# Reading a Helical Binding Site, One Mutation at a Time

Begin with E19, an acidic residue on a helix of the target. In the starting model, four residues of the binder meet it: R27, I31 and Y32 from CDR1, and L100 from CDR3. Around it lie a greasy patch (L18, L23, F31), two lysines (K38, K45), and further along, Y46 and E49. A binder here must satisfy charge and grease side by side.

The target is a DUF357 domain-containing protein, and the binder is a nanobody. Everything below, structures and rankings alike, is computed by a model, and no experiment has tested it. Residues are numbered sequentially along each chain shown, not by an antibody scheme.

Target sequence: MNQRERIEKDLTMFEERLEKIDLSRASKIVFIAVAMAKQYHSDAKYYLEKKDYFTAFGCINYAHGLLDAHLKIKNKKEKKKKG

Starting nanobody: EVQLVESGGGLVQAGDSLRLSCTASGRSLIIYDVAWFRQAPGKEREFVSVIDQLAGTTDYADSVRGRFSISADSAKNTVYLQMNSLKPEDTAVYYCAVGLNVHPYFLHRLSEYQHWGQGTQVTVSS

Predicted complex (target, then binder):
């Protein structure tokens, strides 16, 4: 898998993750984190089109990291409320 | 799986106002960039306006800037396009569309929007 293909895969994975996030009762901090993650994802698309693969890869990895933190925090809160 | 339904179109006189609604089912719109496009007879579908609810930002085509206003009501899962000072050149079918995350440089690209409504007709007579 070349650099473009790897970045395209990571962009698609981010979009799939984003569609699964339920923000209906999210805190302000969670909204900000998701908004920042979306910003880095869109920047990754921009740099990919410009063939700046190093910057694009950095952006998309950071975007995934922001979702990782948000998803883990949300999952813990949801288990607590159901438990 | 998101379904979009536009409403509020109709026949009005030049100078009138009209408000279009785009209501979604199946998925919350808050994560999507929600845009309005329009297509006049014999012309290509063109960008009108977009809202990013998470970023709190909006943008507009130059031809409508200052006259049209896009807004959202997340509780109703609905995006509105308020159209003021309508002109005959605004006559078109108006489409609601969603893109999961559209870069500001790509707002006008139809390929950036994965789901589209069926359209609502706006006719502005002189």
């Amino acid at each position: 898998m070349n650099q473009r293909e790897r970045i395209e895969k990571d962009l698609t994975m981010f979009e799939e993750r984003l569609e699964k996030i339920d923000l209906s009762r999210a805190s302000k901090i969670v909204f900000i984190a998701v908004a920042m993650a979306k910003q880095y994802h869109s920047d990754a698309k921009y740099y990919l089109e410009k063939k700046d693969y190093f910057t694009a890869f950095g952006c998309i990895n950071y975007a995934h990291g922001l979702l990782d933190a948000h998803l883990k925090i949300k999952n813990k809160k949801e288990k607590k409320k159901k438990g | 799986e998101v379904q979009l339904v536009e409403s509020g179109g109709g026949l009005v006189q030049a100078g009138d106002s009209l408000r279009l609604s785009c209501t979604a089912s199946g998925r919350s719109l808050i994560i999507y960039d929600v845009a309005w496009f329009r297509q006049a007879p014999g012309k290509e579908r063109e960008f009108v306006s977009v809202i990013d609810q998470l970023a709190g930002t909006t943008d507009y085509a130059d031809s409508v800037r200052g006259r049209f206003s896009i807004s959202a009501d997340s509780a109703k899962n609905t995006v509105y396009l308020q159209m003021n000072s309508l002109k005959p050149e605004d006559t078109a079918v108006y489409y609601c569309a969603v893109g999961l995350n559209v870069h500001p440089y790509f707002l006008h690209r139809l390929s950036e929007y994965q789901h589209w409504g069926q359209g609502t007709q706006v006719t502005v007579s002189s």

Each candidate is compared with the template, the best design so far.

## L54→I/H103→L

In the template, L54 (CDR2) packs on target L23 and F31, while H103 (CDR3) packs on S42 and Y46. One mutation reshapes a greasy side chain; the other swaps an aromatic, polar one for plain grease.

This candidate ranks worse, so the template stays. The model places neither new side chain reliably, and the contacts leave the cause open.

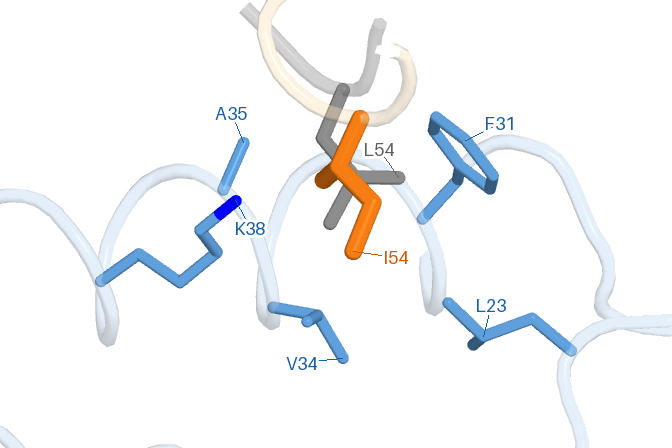
L54→I, with the old side chain in gray, the new one in orange, and target residues L23, F31, V34, A35 and K38 in blue. Throughout, dashed lines are the polar contacts of just the one model drawn; only those that persist from model to model count as bonds in the text.

## R27→V/L100→T

R27 (CDR1) packs on E19 and hydrogen-bonds to its backbone. L100 (CDR3) lies across E15, L18 and E19. Valine removes a positive charge; threonine is smaller and more polar than leucine.

Predicted affinity is lower, and the template is kept. The new contacts are uncertain, but threonine probably offers L18 less greasy surface. The share due to R27→V is unknown.

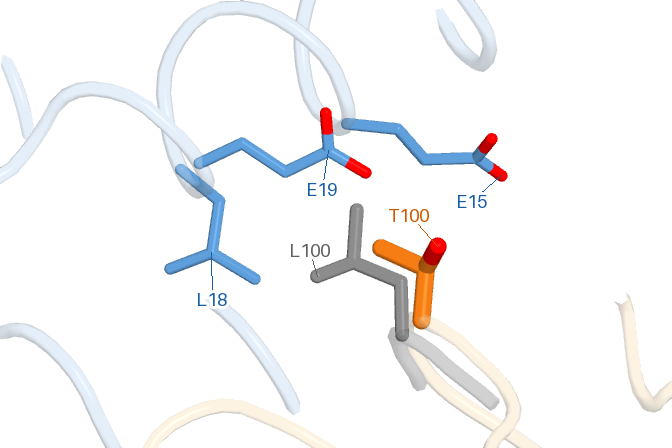
L100→T beside target residues E15, L18 and E19.

## R27→Y/L54→E

R27 is changed again, this time to an aromatic residue, and L54, which packs on L23 and F31, becomes acidic.

The pair is predicted to diminish binding, and neither mutation is adopted. No dependable pose emerges; a plausible reason is that glutamate sets a charge against a greasy patch.

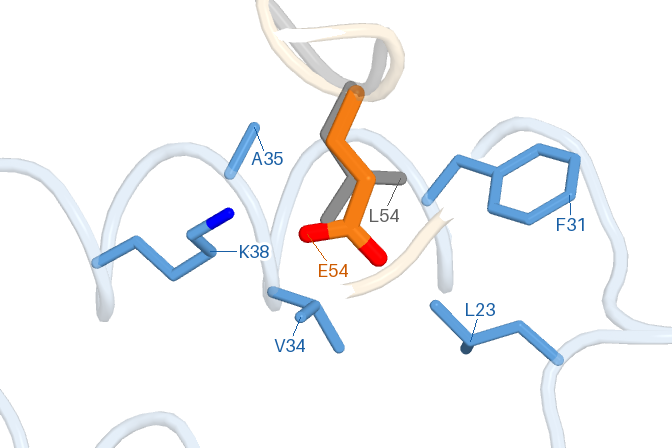
L54→E, laid onto the earlier design's pose, near target residues L23, F31, V34, A35 and K38.

## I31→K/Y32→Q

I31 (CDR1) packs on L18 and E19, and its backbone hydrogen-bonds to K38. Its neighbor Y32 hydrogen-bonds to E19. Lysine brings a positive charge; glutamine stays polar but has no ring.

The result is a poorer predicted binder, so the template is unchanged. Where the new side chains settle is unclear. Lysine probably suits the greasy contact with L18 poorly, though the two effects cannot be separated.

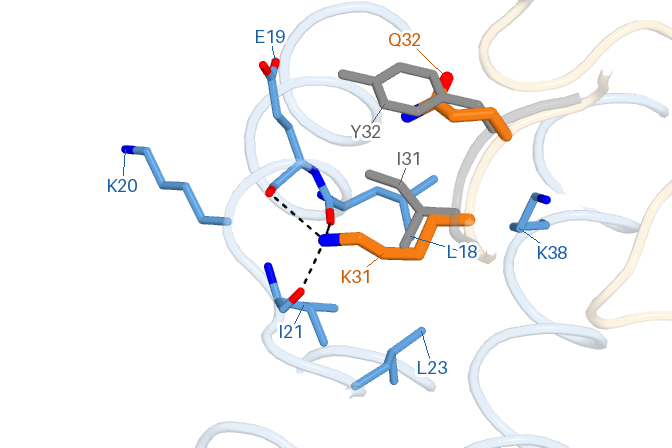
I31→K and Y32→Q near target residues L18, E19, K20, I21, L23 and K38.

## L100→F/H103→L

L100 still covers E15, L18 and E19, and H103 still packs on S42 and Y46. Phenylalanine is larger than leucine and aromatic; leucine at 103 has been tried before, with a different partner.

This candidate ranks better and becomes the template, carrying both mutations. F100 keeps all three contacts, and its backbone gains a hydrogen bond to K45. L103 packs on K45 and Y46, while N101 now packs on S42 and hydrogen-bonds to K38. A bigger greasy side chain at 100 may help, but the pair shares the credit.

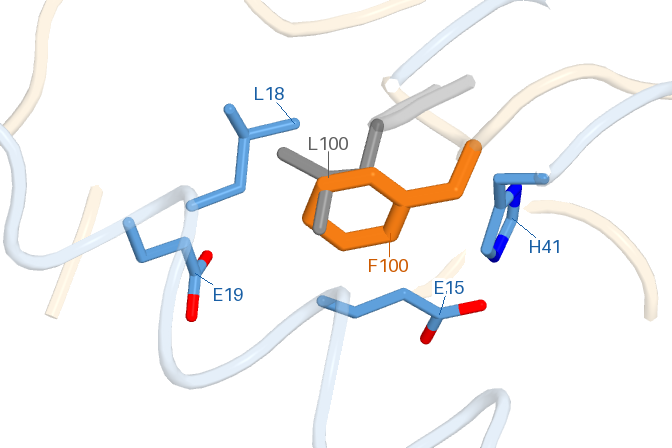
L100→F among target residues E15, L18, E19 and H41.

## L54→I/V102→M

In the new template, L54 packs on F31 and K38, and V102 (CDR3) makes only slight contact with K45. Isoleucine returns at 54, and methionine gives 102 a longer reach.

Predicted affinity is higher, and both mutations are carried forward. M102 packs on K38, Q39 and S42, with a backbone hydrogen bond to S42, while I54 rests on F31 and A35. There are losses too: I31 no longer packs on L18, and N101 trades its hydrogen bond to K38 for one to K45. Methionine's length probably contributes, but I54 came with it.

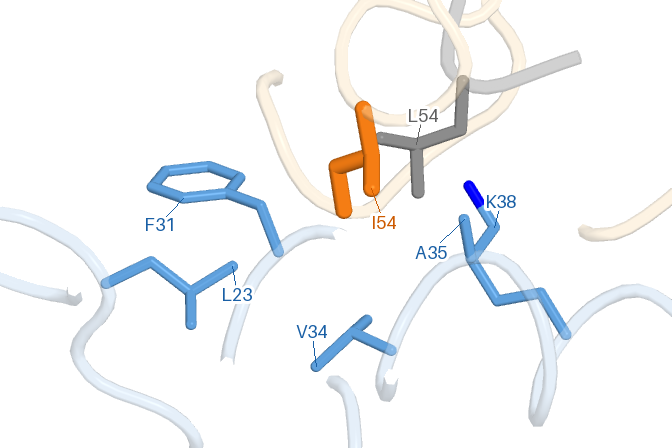
L54→I near target residues L23, F31, V34, A35 and K38.

## I30→M/L103→S

I30 (CDR1) packs on L23 and F31, and L103 now packs on S42 and Y46. Methionine keeps position 30 greasy; serine makes 103 small and polar.

The candidate ranks about level with the template, which is retained. M30 holds F31 alone, and S103 merely grazes S42. M102 gives up its listed contacts with K38, Q39 and S42's backbone partner role, yet I31 regains L18 and I54 gains L23. These gains and losses may roughly offset one another.

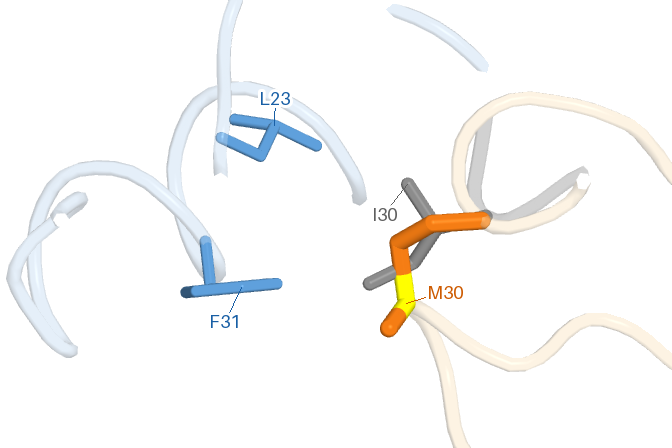
I30→M beside target residues L23 and F31.

## F100→R/M102→I

F100 packs on E15, L18 and E19, with a backbone hydrogen bond to K45. M102 packs on K38, Q39 and S42. Arginine could attract the two glutamates, but it gives up the aromatic ring.

This candidate ranks far worse, and the template stands. The modelled contacts are not trustworthy. A likely reason is that a charged side chain replaces grease against L18, though M102→I may also contribute.

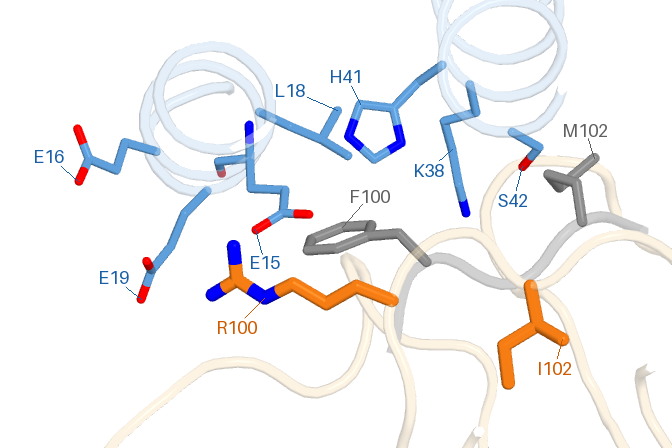
F100→R and M102→I near target residues E15, E16, L18, E19, K38, H41 and S42.

## Y32→N

Y32 both packs on E19 and hydrogen-bonds to it. Asparagine remains polar but is smaller and has no ring. It is the sole mutation here.

Predicted affinity is far lower, so Y32 remains. The model offers no reliable placement for N32. With no partner to share the blame, the loss points to tyrosine itself, probably because asparagine lacks its size and ring.

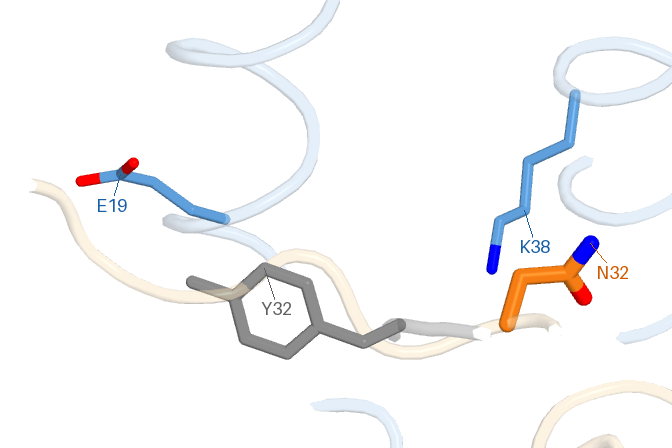
Y32→N near target residues E19 and K38.

## R27→E/A55→M

R27 now forms a salt bridge with E19 as well as packing on it. A55 (CDR2) has no steady contact with the target. The first mutation reverses a charge; the second adds bulk.

This is a far poorer predicted binder, and it is set aside. Its contacts cannot be read with confidence, but glutamate facing E19 should repel it. The effect of A55→M remains unknown.

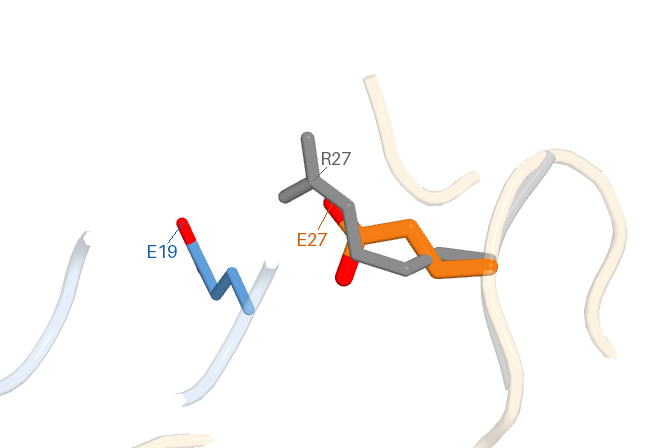
R27→E, laid onto the earlier design's pose, beside target residue E19.

## Y32→N/I54→S

Asparagine returns at 32, replacing the tyrosine that packs on and hydrogen-bonds to E19. Alongside it, I54, which packs on F31 and A35, becomes a small polar serine.

The pair ranks far worse, and the template holds. Neither side chain has a dependable pose. Y32→N alone already gives a drop of this kind, so the share due to serine cannot be read.

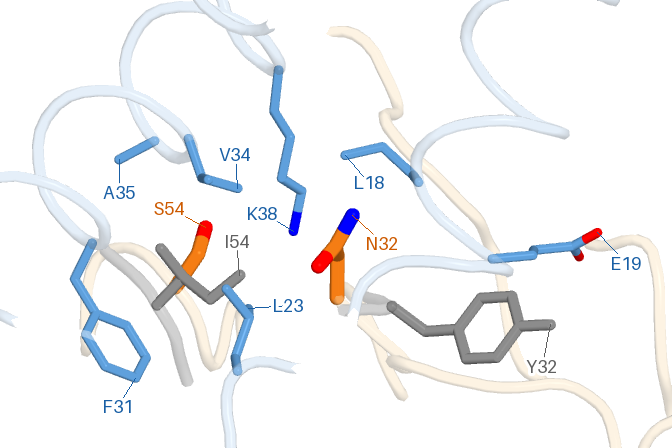
I54→S and Y32→N, laid onto the earlier design's pose, near target residues L18, E19, L23, F31, V34, A35 and K38.

## F100→Y

F100 packs on E15, L18 and E19, and its backbone hydrogen-bonds to K45. Tyrosine keeps the ring and adds a hydroxyl.

The candidate ranks worse, and F100 stays. Y100 keeps all three packing contacts and even gains a hydrogen bond to E19. However, the backbone bond to K45 disappears, as does M102's packing on S42. The added polarity may cost more than the new bond returns.

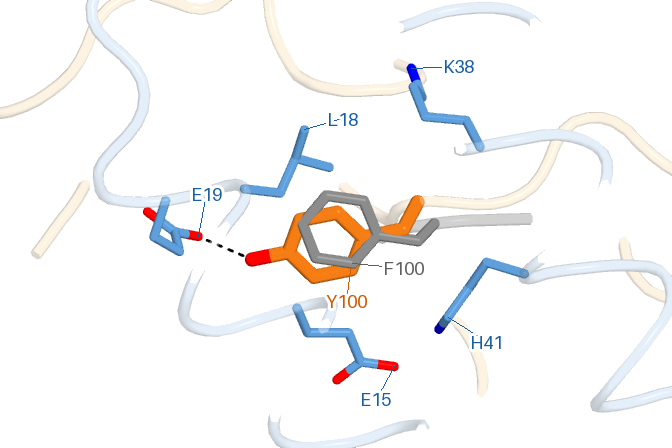
F100→Y near target residues E15, L18, E19, K38 and H41.

## R27→Y/Y32→F

Both residues meet E19: R27 through packing and a salt bridge, Y32 through packing and a hydrogen bond. Tyrosine at 27 removes the charge, and phenylalanine at 32 keeps the ring but drops the hydroxyl.

Binding is predicted to diminish greatly, and neither mutation is kept. The new pose is uncertain, but these side chains can no longer offer E19 the same salt bridge and hydrogen bond. Which loss matters more is unresolved.

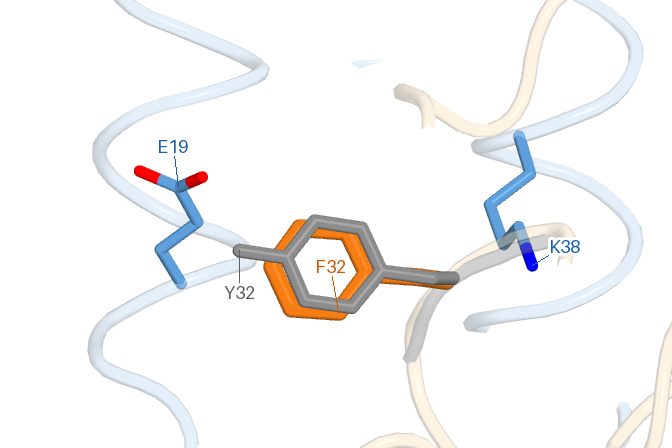
Y32→F, laid onto the earlier design's pose, near target residues E19 and K38.

## Y32→I/F106→W

Y32 makes its usual two contacts with E19, while F106 (CDR3) packs on K45 and Y46. Isoleucine is greasy without a ring; tryptophan is a larger aromatic.

The candidate ranks far worse, leaving the template as it was. No clear contacts emerge for either residue. Isoleucine's side chain cannot hydrogen-bond to E19, which probably hurts; the effect of tryptophan is hidden behind it.

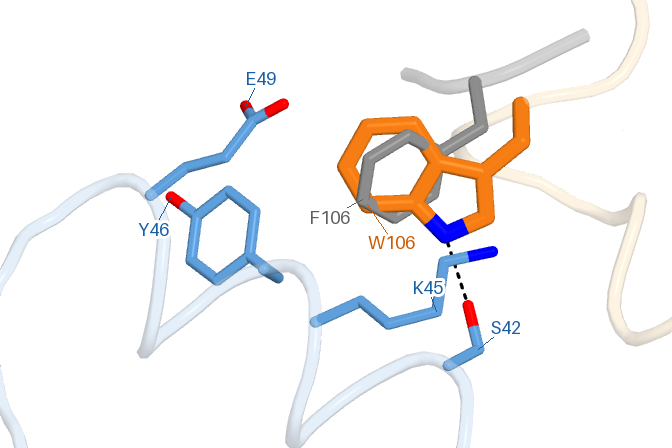
F106→W near target residues S42, K45, Y46 and E49.

## I31→Y/F106→L

I31 packs on E19 and L23, with its backbone hydrogen-bonded to K38. F106 packs on K45 and Y46. One position gains a ring as the other loses one.

Predicted affinity is far lower, and both original residues stay. The model does not settle the new side chains. Tyrosine may be too bulky for isoleucine's place, but F106→L could be equally responsible.

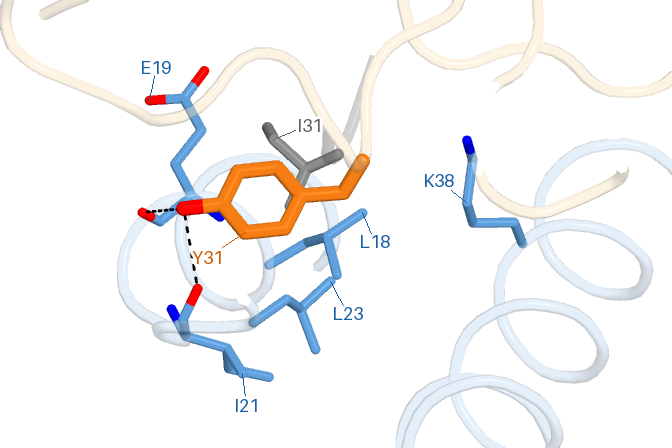
I31→Y near target residues L18, E19, I21, L23 and K38.

## Y105→N

Y105 (CDR3) packs on Y46 and E49 and hydrogen-bonds to E49. Asparagine, changed on its own, is smaller and has no ring.

This is a poorer predicted binder, so Y105 is retained. N105 has only marginal contact with Y46. F106 picks up E49 and I31 picks up L18, but F100 and N101 both lose hydrogen bonds to K45. The smaller side chain probably covers too little of the target.

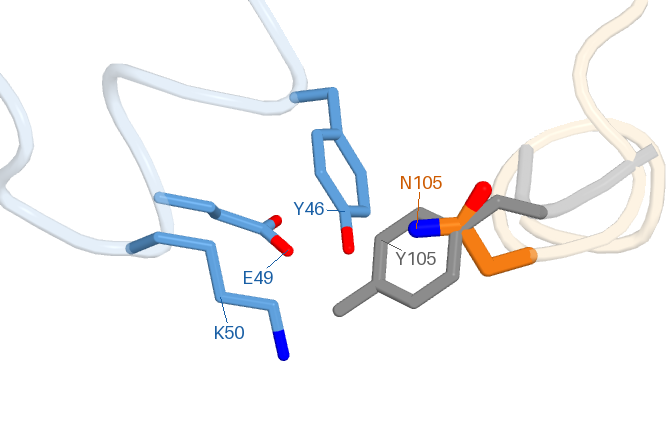
Y105→N near target residues Y46, E49 and K50.

## D52→E

D52 (CDR2) forms a salt bridge with K38. Glutamate carries the same charge on a side chain one carbon longer.

This single mutation ranks better and joins the template. E52 keeps the salt bridge, yet binder residue D33 loses its own to K38, and M102 stops packing on S42. The listed contacts therefore do not explain the gain.

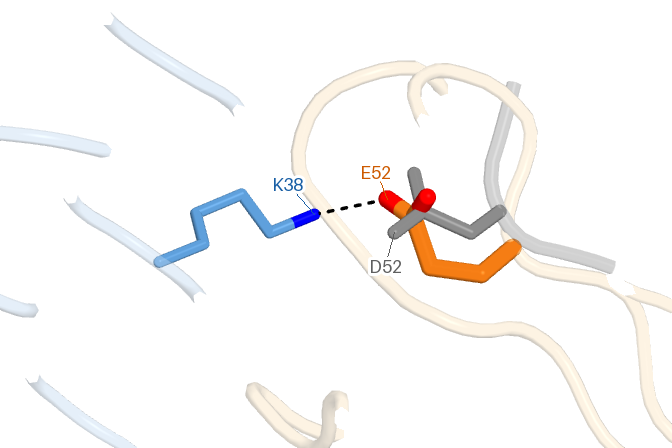
D52→E beside target residue K38.

## F100→P/Y105→H

F100 packs on E15, L18 and E19; Y105 packs on Y46 and E49 and hydrogen-bonds to E49. Proline is smaller and not aromatic, while histidine is a smaller, more polar ring.

The candidate ranks far worse, and the template is unchanged. Its contacts are unresolved. Proline probably covers less of the greasy surface, though histidine may share the blame.

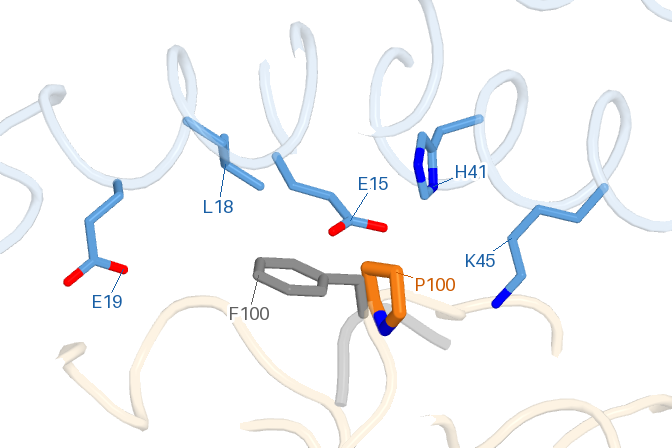
F100→P near target residues E15, L18, E19, H41 and K45.

## The best design

The best design combines D52→E, L54→I, L100→F, V102→M and H103→L. It ranks far better than the starting nanobody, with moderate confidence in its modelled interface.

Final nanobody: EVQLVESGGGLVQAGDSLRLSCTASGRSLIIYDVAWFRQAPGKEREFVSVIEQIAGTTDYADSVRGRFSISADSAKNTVYLQMNSLKPEDTAVYYCAVGFNMLPYFLHRLSEYQHWGQGTQVTVSS

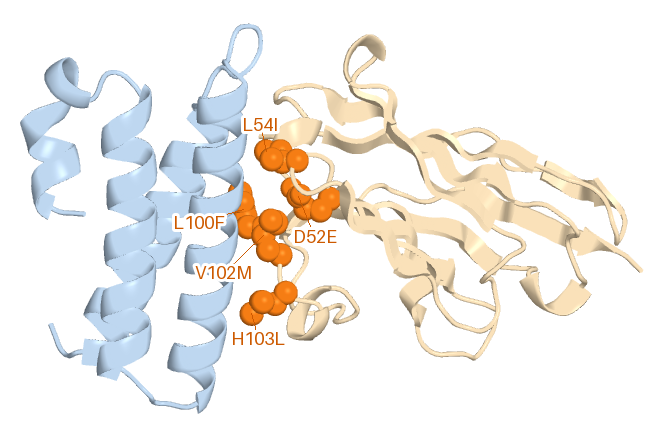
The whole final complex, with the target in pale blue, the binder in pale orange, and side chains that differ from the start as orange spheres.

## What this target wants from a binder

The predictions favor a tyrosine at 32, facing E19. Asparagine alone is far worse, and glutamine, phenylalanine and isoleucine all appear in losing pairs. R27 offers E19 a matching positive charge; valine, tyrosine and glutamate never improve the ranking there, but each was tested with a partner.

Position 100 favors a large, greasy aromatic against L18. Phenylalanine outranks tyrosine directly, while threonine, arginine and proline fall in losing pairs. Near L23, F31 and A35, keep 54 greasy: isoleucine is in the best design, though it also appears in one losing pair, and glutamate and serine gain nothing. I31 is best left alone on present evidence, since lysine and tyrosine both sit in losing pairs.

K38 favors an acid at 52, with glutamate ahead of aspartate. Y105 suits Y46 and E49 better than asparagine does. F106 also packs here, but its replacements were never tested alone. Methionine at 102 and leucine at 103 belong to the best design, yet neither has isolated proof, and serine at 103 roughly held level alongside I30→M. R109 and E112, untested, pair their charges with E49 and K45 and are sensible to keep.

Above all, avoid placing a charge against the greasy patch or an acid opposite E19.